User: The target is a head-tail adaptor protein from Streptomyces, or possibly one domain of it: MGTERVWAYRVEEPHGSHGWRPHGGPSHRWRGRVTTESRSEDAKYVAALVTTDLVTEWKVNGVSEQHVRVIVWAGEEGTGPEDAVFTLEIRPNVDGK

The starting binder is this nanobody: QVQLQESGGGLVQAGESLRLSCAASGGTSSLETMGWFRQAPGKEREFVASIILSINVVYAMDFVKGRFTISRDNSKNTLYLQMNSLKPEDTAVYYCAAAKRPSFSTDEDEFDYWGQGTQVTVSS

Predicted complex (target, then binder):
Amino acid sequence: MGTERVWAYRVEEPHGSHGWRPHGGPSHRWRGRVTTESRSEDAKYVAALVTTDLVTEWKVNGVSEQHVRVIVWAGEEGTGPEDAVFTLEIRPNVDGK
Amino acid sequence: QVQLQESGGGLVQAGESLRLSCAASGGTSSLETMGWFRQAPGKEREFVASIILSINVVYAMDFVKGRFTISRDNSKNTLYLQMNSLKPEDTAVYYCAAAKRPSFSTDEDEFDYWGQGTQVTVSS
């Protein structure tokens, strides 16, 4: 028995001194919507799915780890982390690890 | 069936360090997330930290950052929790847990497999 919910997400990268911009350029590749079917599949689950797909693609393509944030909203895409349900920031290992 | 076995617990003095280990066996290729929980006397079991195995992305509580580090060995069958600068309030039974899907959940009900726990006691 499922509880269908819609989540919006966007991956962003640093831009300028303190700003953020959509990751992946104008293709909108790392933003979209996810529909979940159970109560246990919440914003943290959606963030984990998006993060796993993103990092897996980096690994497959030989791309170095990047500084990004994954933002998840209930329903419709919002403005930023301040109106999000969950935000995860991924920082590359700066000490060579 | 997946089995998790913790080790490395014990009695230590405040300020000392301790490293916990969790050996996973039995169908471990189905695991996507592993992590640590702890339960202090008279308290609910609480999330400490976890890692999504395929991508080595860590999620940890704020009280953990700076003092505890989650990691694993190259075989990907053993999870570690390095605990530095231990305090009496870190006294608890520490549990290894695992899930079949990637997740940043801190809810114990989202973890499918559990170890028996290892006692950590920190005296002043």
């Amino acid at each position: 028995m499922g509880t269908e919910r819609v989540w919006a997400y966007r991956v962003e990268e640093p831009h300028g001194s303190h700003g953020w911009r959509p990751h992946g350029g104008p293709s909108h590749r790392w933003r979209g919507r996810v529909t979940t079917e159970s109560r246990s599949e919440d914003a943290k689950y959606v963030a984990a799915l998006v993060t796993t797909d993103l990092v897996t693609e980096w690994k497959v393509n030989g791309v170095s780890e990047q500084h990004v944030r994954v933002i998840v909203w209930a329903g419709e895409e919002g403005t930023g982390p301040e109106d999000a349900v969950f935000t995860l920031e991924i920082r590359p290992n700066v000490d060579g690890k | 069936q997946v089995q998790l076995q913790e080790s490395g617990g014990g009695l230590v003095q405040a300020g000392e360090s301790l490293r916990l280990s969790c050996a996973a066996s039995g169908g471990t290729s189905s695991l996507e997330t592993m992590g640590w929980f702890r339960q202090a006397p008279g308290k609910e079991r609480e999330f400490v930290a976890s890692i999504i195995l395929s991508i080595n992305v860590v999620y940890a509580m704020d009280f953990v950052k700076g003092r505890f580090t989650i990691s694993r060995d190259n075989s990907k069958n053993t999870l570690y929790l390095q605990m530095n600068s231990l305090k009496p309030e870190d006294t608890a039974v520490y549990y290894c847990a695992a899930a079949k899907r990637p997740s940043f959940s801190t809810d114990e009900d989202e973890f499918d497999y559990w170890g028996q726990g290892t006692q950590v006691t920190v005296s002043s």

Where do they meet?

Expert: Numbering each chain sequentially, the site spans a target loop around Ser40, a helical surface from Lys44 to Lys59, and strand residues including Phe86 and Leu88. The nanobody reaches it with its CDR2 and CDR3 loops. Every structure and binding outcome here is computed, not measured.

User: The first step swaps binder Ile52 to Leu, in CDR2. What happens?

Expert: Predicted binding is stronger. Both side chains rest against target Ala48, while binder Ser54 loses its backbone hydrogen bond to target Lys59. The contacts don't explain the gain, though leucine, branching farther from the backbone, may fit better. Leu52 is carried forward.

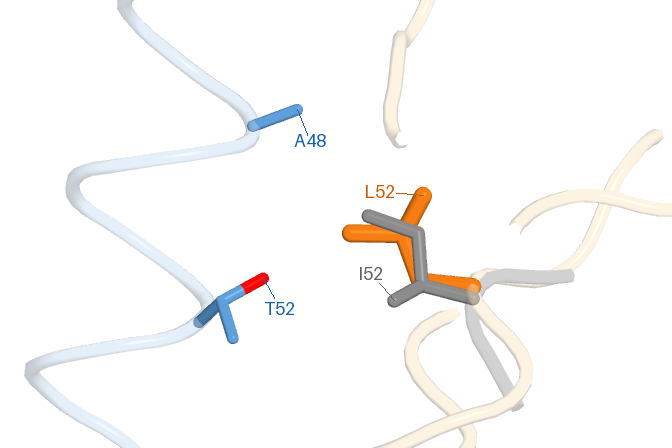
Binder Ile52 to Leu beside target Ala48 and Thr52, with the old side chain gray, the new one orange and target residues blue. Throughout, dashed lines are the polar contacts of just the one model drawn; the text follows the consensus of the predictions, so the two can differ.

User: What about Ser54 to Asn with Asn56 to Thr, both in CDR2?

Expert: The pair weakens predicted binding and is dropped. Ser54 only grazes target Thr52 and Lys59, whereas Asn54 makes a backbone hydrogen bond to that lysine. Binder position 56 stays without a lasting contact. An added hydrogen bond evidently doesn't guarantee a gain.

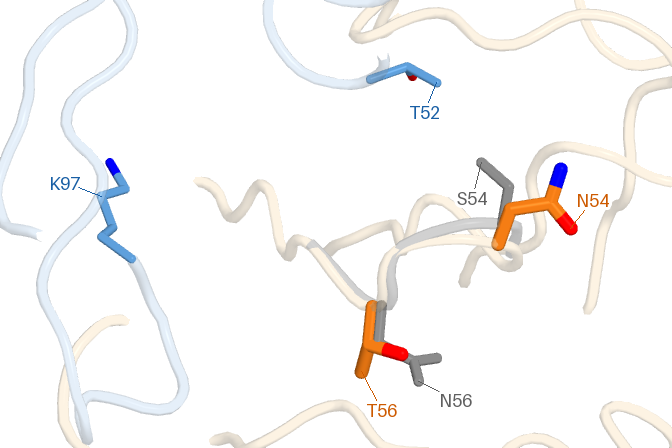
Binder Ser54 to Asn and Asn56 to Thr, with target Thr52 and Lys97.

User: And Ser54 to Arg with Ile55 to Val?

Expert: Predicted binding is stronger, and both swaps join the best design so far. Arg54 lies against target Thr52, which serine only brushed. The binder's smaller Val55 gives up target Thr51 but keeps the target's Thr52 and Val55. Arginine's long chain may cover the helix better, but neither swap is tested alone.

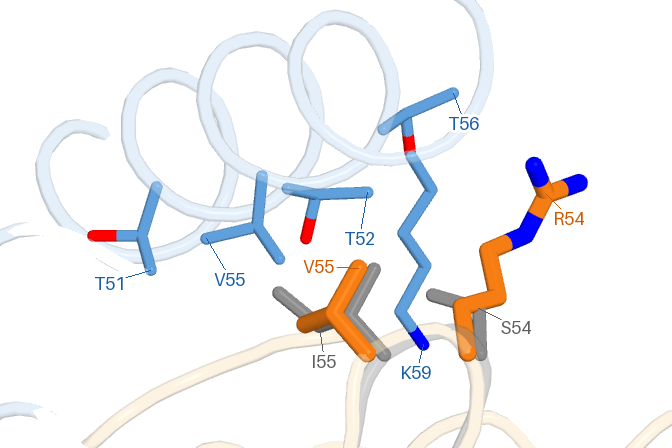
Binder Ser54 to Arg and Ile55 to Val, with target Thr51, Thr52, Val55, Thr56 and Lys59.

User: In CDR3, how does Phe104 to Tyr fare?

Expert: Predicted binding is much weaker, so Phe104 stays. Its ring sits among target Ala47, Ala48, Thr51, Phe86 and Leu88, and its backbone hydrogen-bonds to that of target Lys44. Tyrosine keeps all this, leans on the lysine and adds a hydrogen bond to Thr51. The likely problem is burying a hydroxyl in a snug, mostly nonpolar pocket.

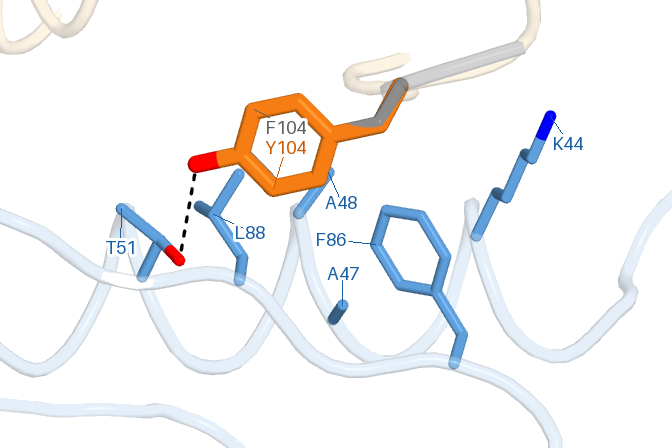
Binder Phe104 to Tyr among target Lys44, Ala47, Ala48, Thr51, Phe86 and Leu88.

User: Suppose Leu52 goes to Val and CDR3's Ser105 to Lys?

Expert: Predicted binding is far weaker, with no reliable placement of the binder, and both are discarded. Leu52 normally meets target Ala48, and Ser105 skims target Lys44. Valine may be too short, or the new lysine may repel the target's; this step can't distinguish them.

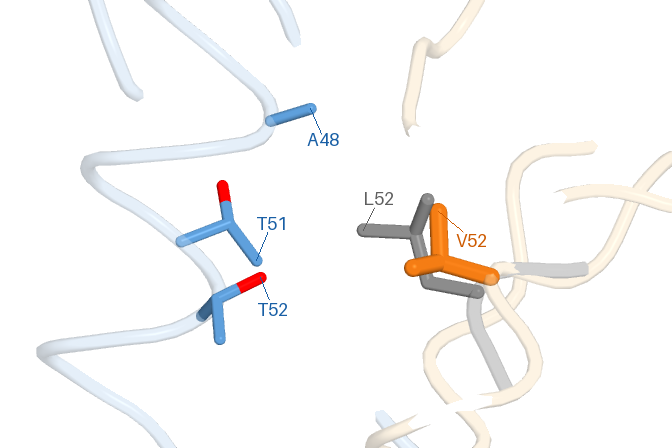
Binder Leu52 to Val near target Ala48, Thr51 and Thr52.

User: What does Tyr59 to Phe do in CDR2?

Expert: It leaves predicted binding about the same. Either ring lies against target Phe86 and Leu88, suggesting that the hydroxyl adds little on this hydrophobic patch. Tyr59 is retained.

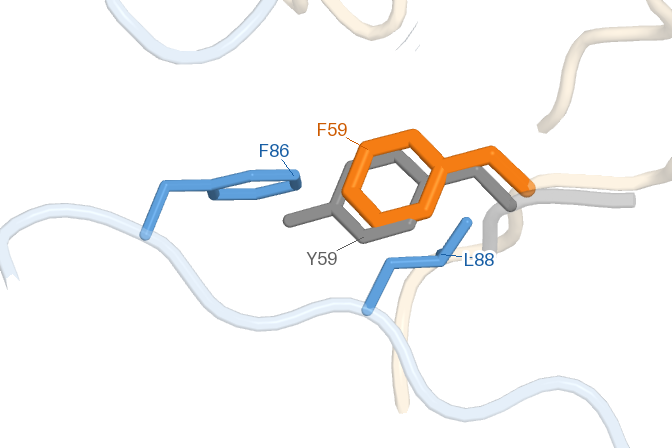
Binder Tyr59 to Phe beside target Phe86 and Leu88.

User: And that same swap together with Arg54 to Pro?

Expert: This makes predicted binding much weaker, and neither is kept. Phe59 still meets target Phe86 and Leu88, and binder Pro102 gains contact with target Ala48. However, Pro54 loses arginine's contact with target Thr52 and only grazes target Lys59. Since Phe59 alone is neutral, proline is the probable cause, perhaps by constraining the CDR2 backbone.

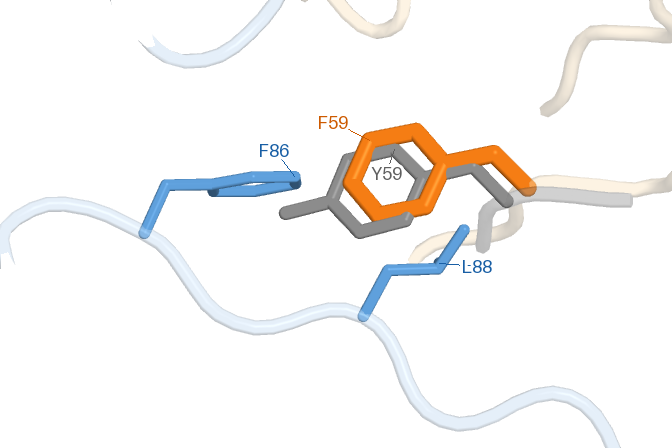
Binder Tyr59 to Phe, from the paired swap, with target Phe86 and Leu88.

User: How about Arg101 to Pro and Ser103 to Tyr, in CDR3?

Expert: Predicted binding is far weaker, so both are set aside. Arg101 hydrogen-bonds to target Ser40 and lies along Glu41 and Tyr45; proline retains just a faint touch of Tyr45. Binder Tyr103 presses on that tyrosine, where serine only skimmed the helix. Lost coverage of the target loop or crowding by the new ring could be responsible.

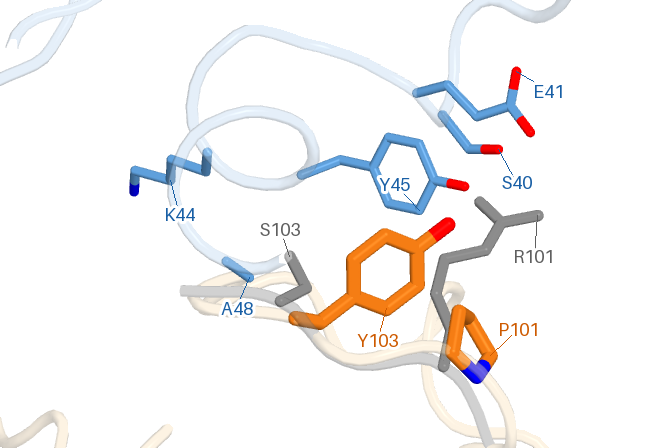
Binder Arg101 to Pro and Ser103 to Tyr, with target Ser40, Glu41, Lys44, Tyr45 and Ala48.

User: What comes of Pro102 to Leu, also in CDR3?

Expert: Stronger predicted binding, and Leu102 enters the best design so far. Proline only brushes target Tyr45, Ala48, Leu49 and Thr52, while leucine settles against Ala48 and Leu49. Binder Val57 also gains contact with target Ile90. A longer nonpolar side chain plausibly fills space over the helix that proline leaves open.

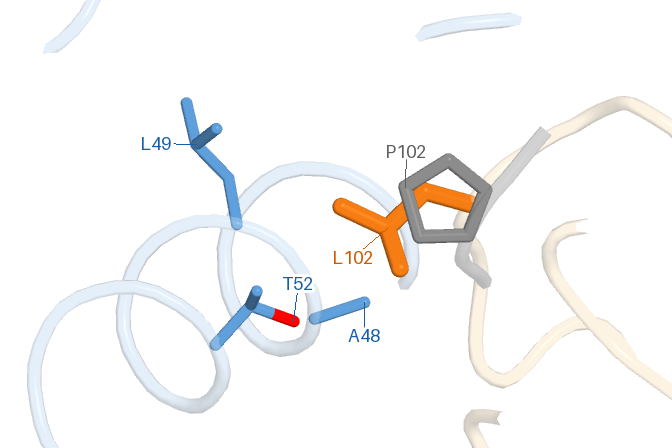
Binder Pro102 to Leu with target Ala48, Leu49 and Thr52.

User: Next door, what about Ser103 to Arg?

Expert: Predicted binding becomes much weaker, and no dependable complex emerges. Ser103, which stays, sits lightly against target Lys44, Tyr45 and Ala48. Arginine may be too bulky there, and it would bring positive charge near the lysine.

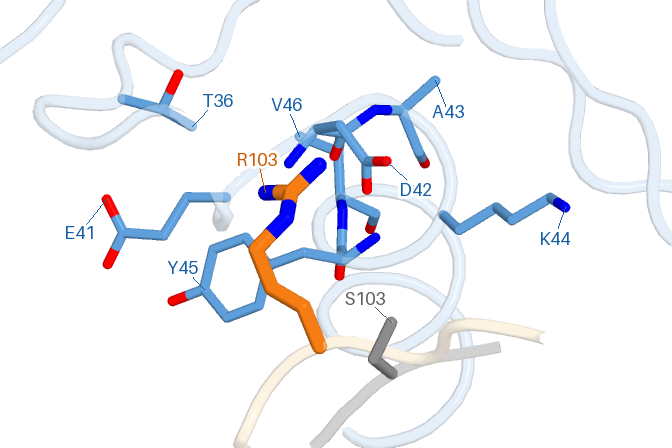
Binder Ser103 to Arg, overlaid on the earlier design's pose, with target residues including Glu41, Asp42, Lys44 and Tyr45.

User: And Leu52 to Asn with Phe104 to Ser?

Expert: Predicted binding is far weaker, the binder's position is uncertain, and the pair is rejected. Leu52 covers target Ala48, and Phe104 fills the pocket between the target's helix and strands. Polar replacements presumably forfeit that hydrophobic contact, though their separate shares are unknown.

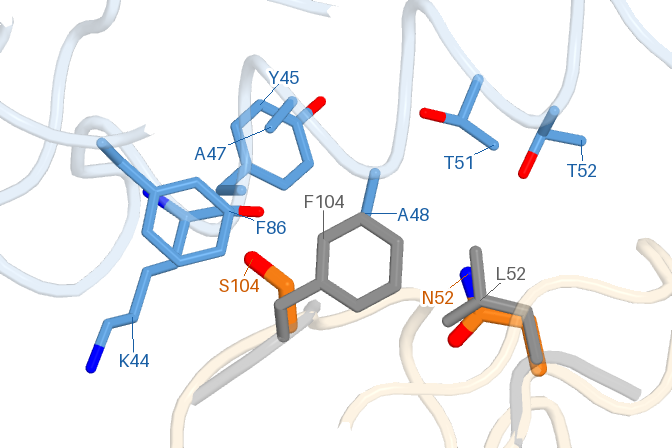
Binder Leu52 to Asn and Phe104 to Ser, overlaid on the earlier pose, with target residues including Ala47, Ala48, Thr51 and Phe86.

User: Does Asp109 to Glu, in CDR3, change anything?

Expert: Predicted binding is essentially unchanged. Neither acidic side chain has a persistent contact with the target, so the extra length probably has nothing to act on. Asp109 remains.

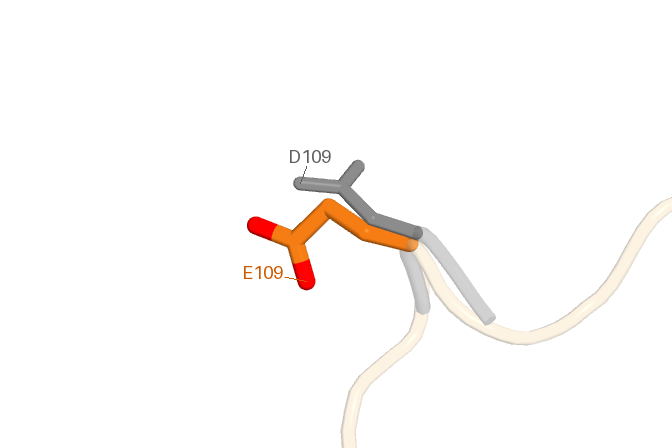
Binder Asp109 to Glu, with no target residue close enough to draw.

User: What if Thr33 to Val in CDR1, Val58 to Ser in CDR2, and Ala99 to Ser and Arg101 to Phe in CDR3 come together?

Expert: Predicted binding is stronger, and all four are carried forward. Arg101 by now only grazes target Ser40, whereas Phe101 lies against Ser40, Glu41 and Tyr45. Binder Ser103 also settles onto that tyrosine. Ser58 newly brushes target Leu88, and binder positions 33 and 99 make no regular contact before or after. Aromatic packing at 101 is a plausible explanation, but no variant isolates it.

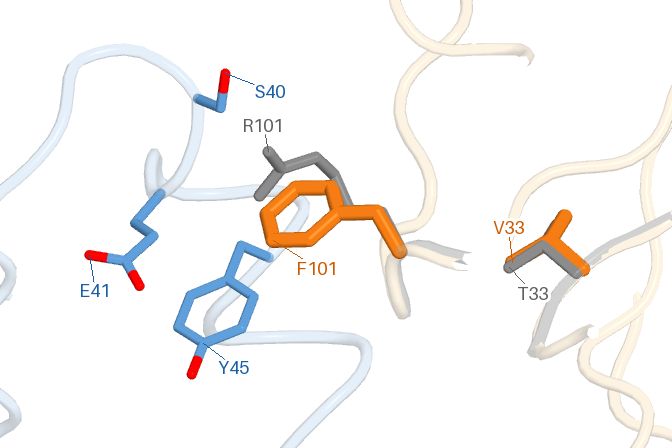
Binder Arg101 to Phe and Thr33 to Val, with target Ser40, Glu41 and Tyr45.

User: How do Leu102 to Phe and Phe104 to Thr do?

Expert: They give much weaker predicted binding, with no trustworthy pose, and aren't adopted. Leu102 rests on target Ala48, where a ring might crowd the helix. Threonine probably leaves much of the pocket around binder position 104 empty. Either could account for the loss.

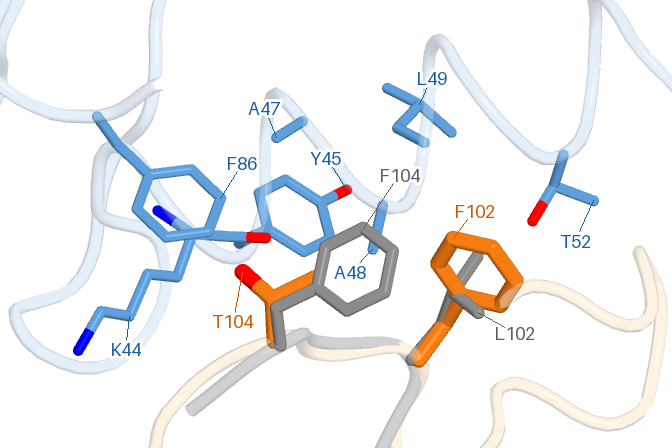
Binder Leu102 to Phe and Phe104 to Thr, overlaid on the earlier pose, with target residues including Tyr45, Ala48, Leu49 and Phe86.

User: What about Leu52 to Asp on its own?

Expert: Predicted binding is far weaker, and the binder can't be placed with confidence. Leu52 now touches target Ala48 and Thr51. Aspartate would probably bury a charge there without a partner, so leucine stays.

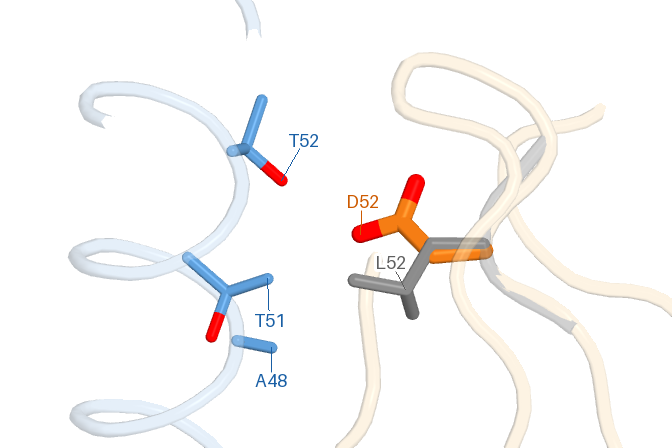
Binder Leu52 to Asp, overlaid on the earlier pose, with target Ala48, Thr51 and Thr52.

User: And Arg54 to His with Tyr59 to Ile?

Expert: The result is much weaker predicted binding without a reliable pose, so neither is taken up. Arg54 at this point only skims target Thr52 and Lys59, while Tyr59 covers target Phe86 and Leu88. Losing the ring could matter, since phenylalanine is tolerated there, but histidine's part can't be excluded.

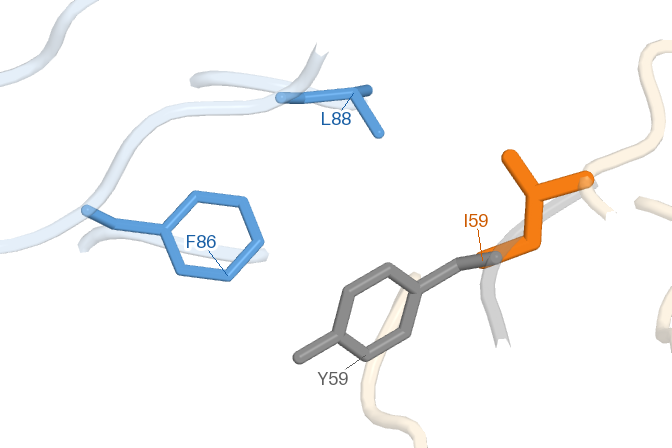
Binder Tyr59 to Ile beside target Phe86 and Leu88.

User: What happens with Ser103 to Gln?

Expert: Predicted binding is weaker, and serine is kept. Glutamine reaches target Lys44 as well as serine's partner, Tyr45. That lysine gains a hydrogen bond from binder Thr106 and salt bridges with binder Asp107 and Glu110, but loses its packing against binder Phe104. As may be true of arginine and tyrosine, the larger side chain seems to disturb a close fit.

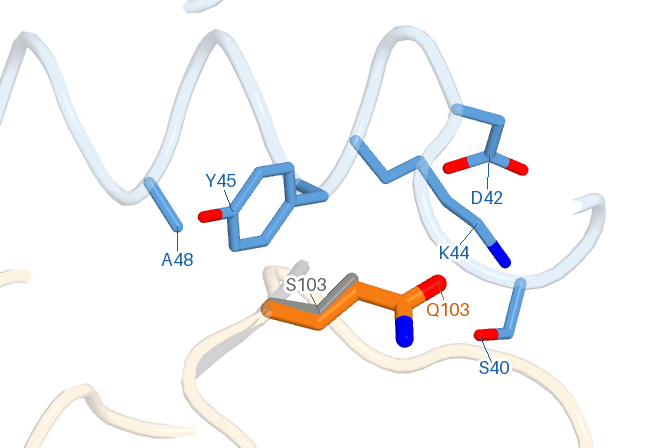
Binder Ser103 to Gln with target Ser40, Asp42, Lys44, Tyr45 and Ala48.

User: And Glu110 to Thr, in CDR3?

Expert: Predicted binding hardly moves. Glutamate only brushes target Ser40 and threonine loses even that, suggesting the contact matters little. Glu110 stays.

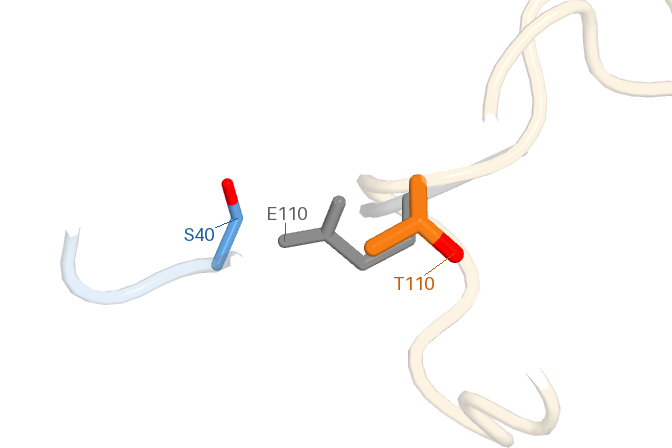
Binder Glu110 to Thr near target Ser40.

User: Which design is best overall?

Expert: The one from the four-swap step. It carries Val33, Leu52, Arg54, Val55, Ser58, Ser99, Phe101 and Leu102, with a confidently modelled interface and far stronger predicted binding than the start: QVQLQESGGGLVQAGESLRLSCAASGGTSSLEVMGWFRQAPGKEREFVASILLRVNVSYAMDFVKGRFTISRDNSKNTLYLQMNSLKPEDTAVYYCAASKFLSFSTDEDEFDYWGQGTQVTVSS

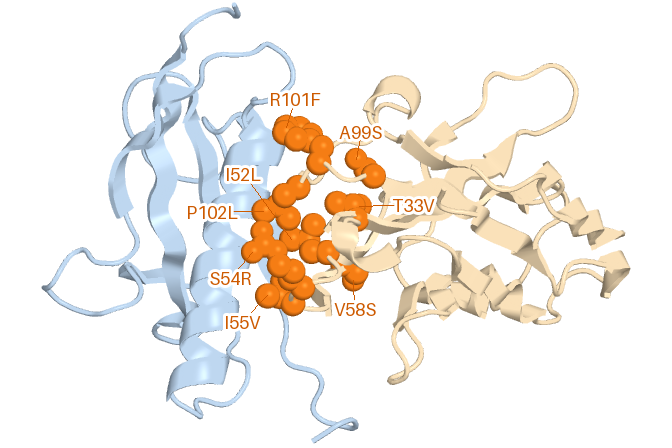
The whole final complex, with the target pale blue, the binder pale orange and side chains that differ from the start as orange spheres.

User: What does this target want from a binder?

Expert: The predictions favor mostly nonpolar coverage of its helix and neighboring strands. Binder Phe104 is central, filling the pocket formed by target Ala47, Ala48, Thr51, Phe86 and Leu88 while its backbone bonds to Lys44. Leucines at binder positions 52 and 102 cover target Ala48. The binder's Val55 and Val57 extend the contact to the target's Thr51, Thr52, Val55 and Ile90.

Tyrosine or phenylalanine at binder position 59 suits target Phe86 and Leu88. Phe101 and a small Ser103 meet target Tyr45, although Phe101, like Arg54, is supported only alongside other swaps.

The predictions disfavor a hydroxyl on the binder's ring at 104, a negative charge at 52, bulk at 103 and probably proline at 54. Extra hydrogen bonds and salt bridges don't reliably improve predicted binding here, and the swaps tried at binder positions 109 and 110 make little difference.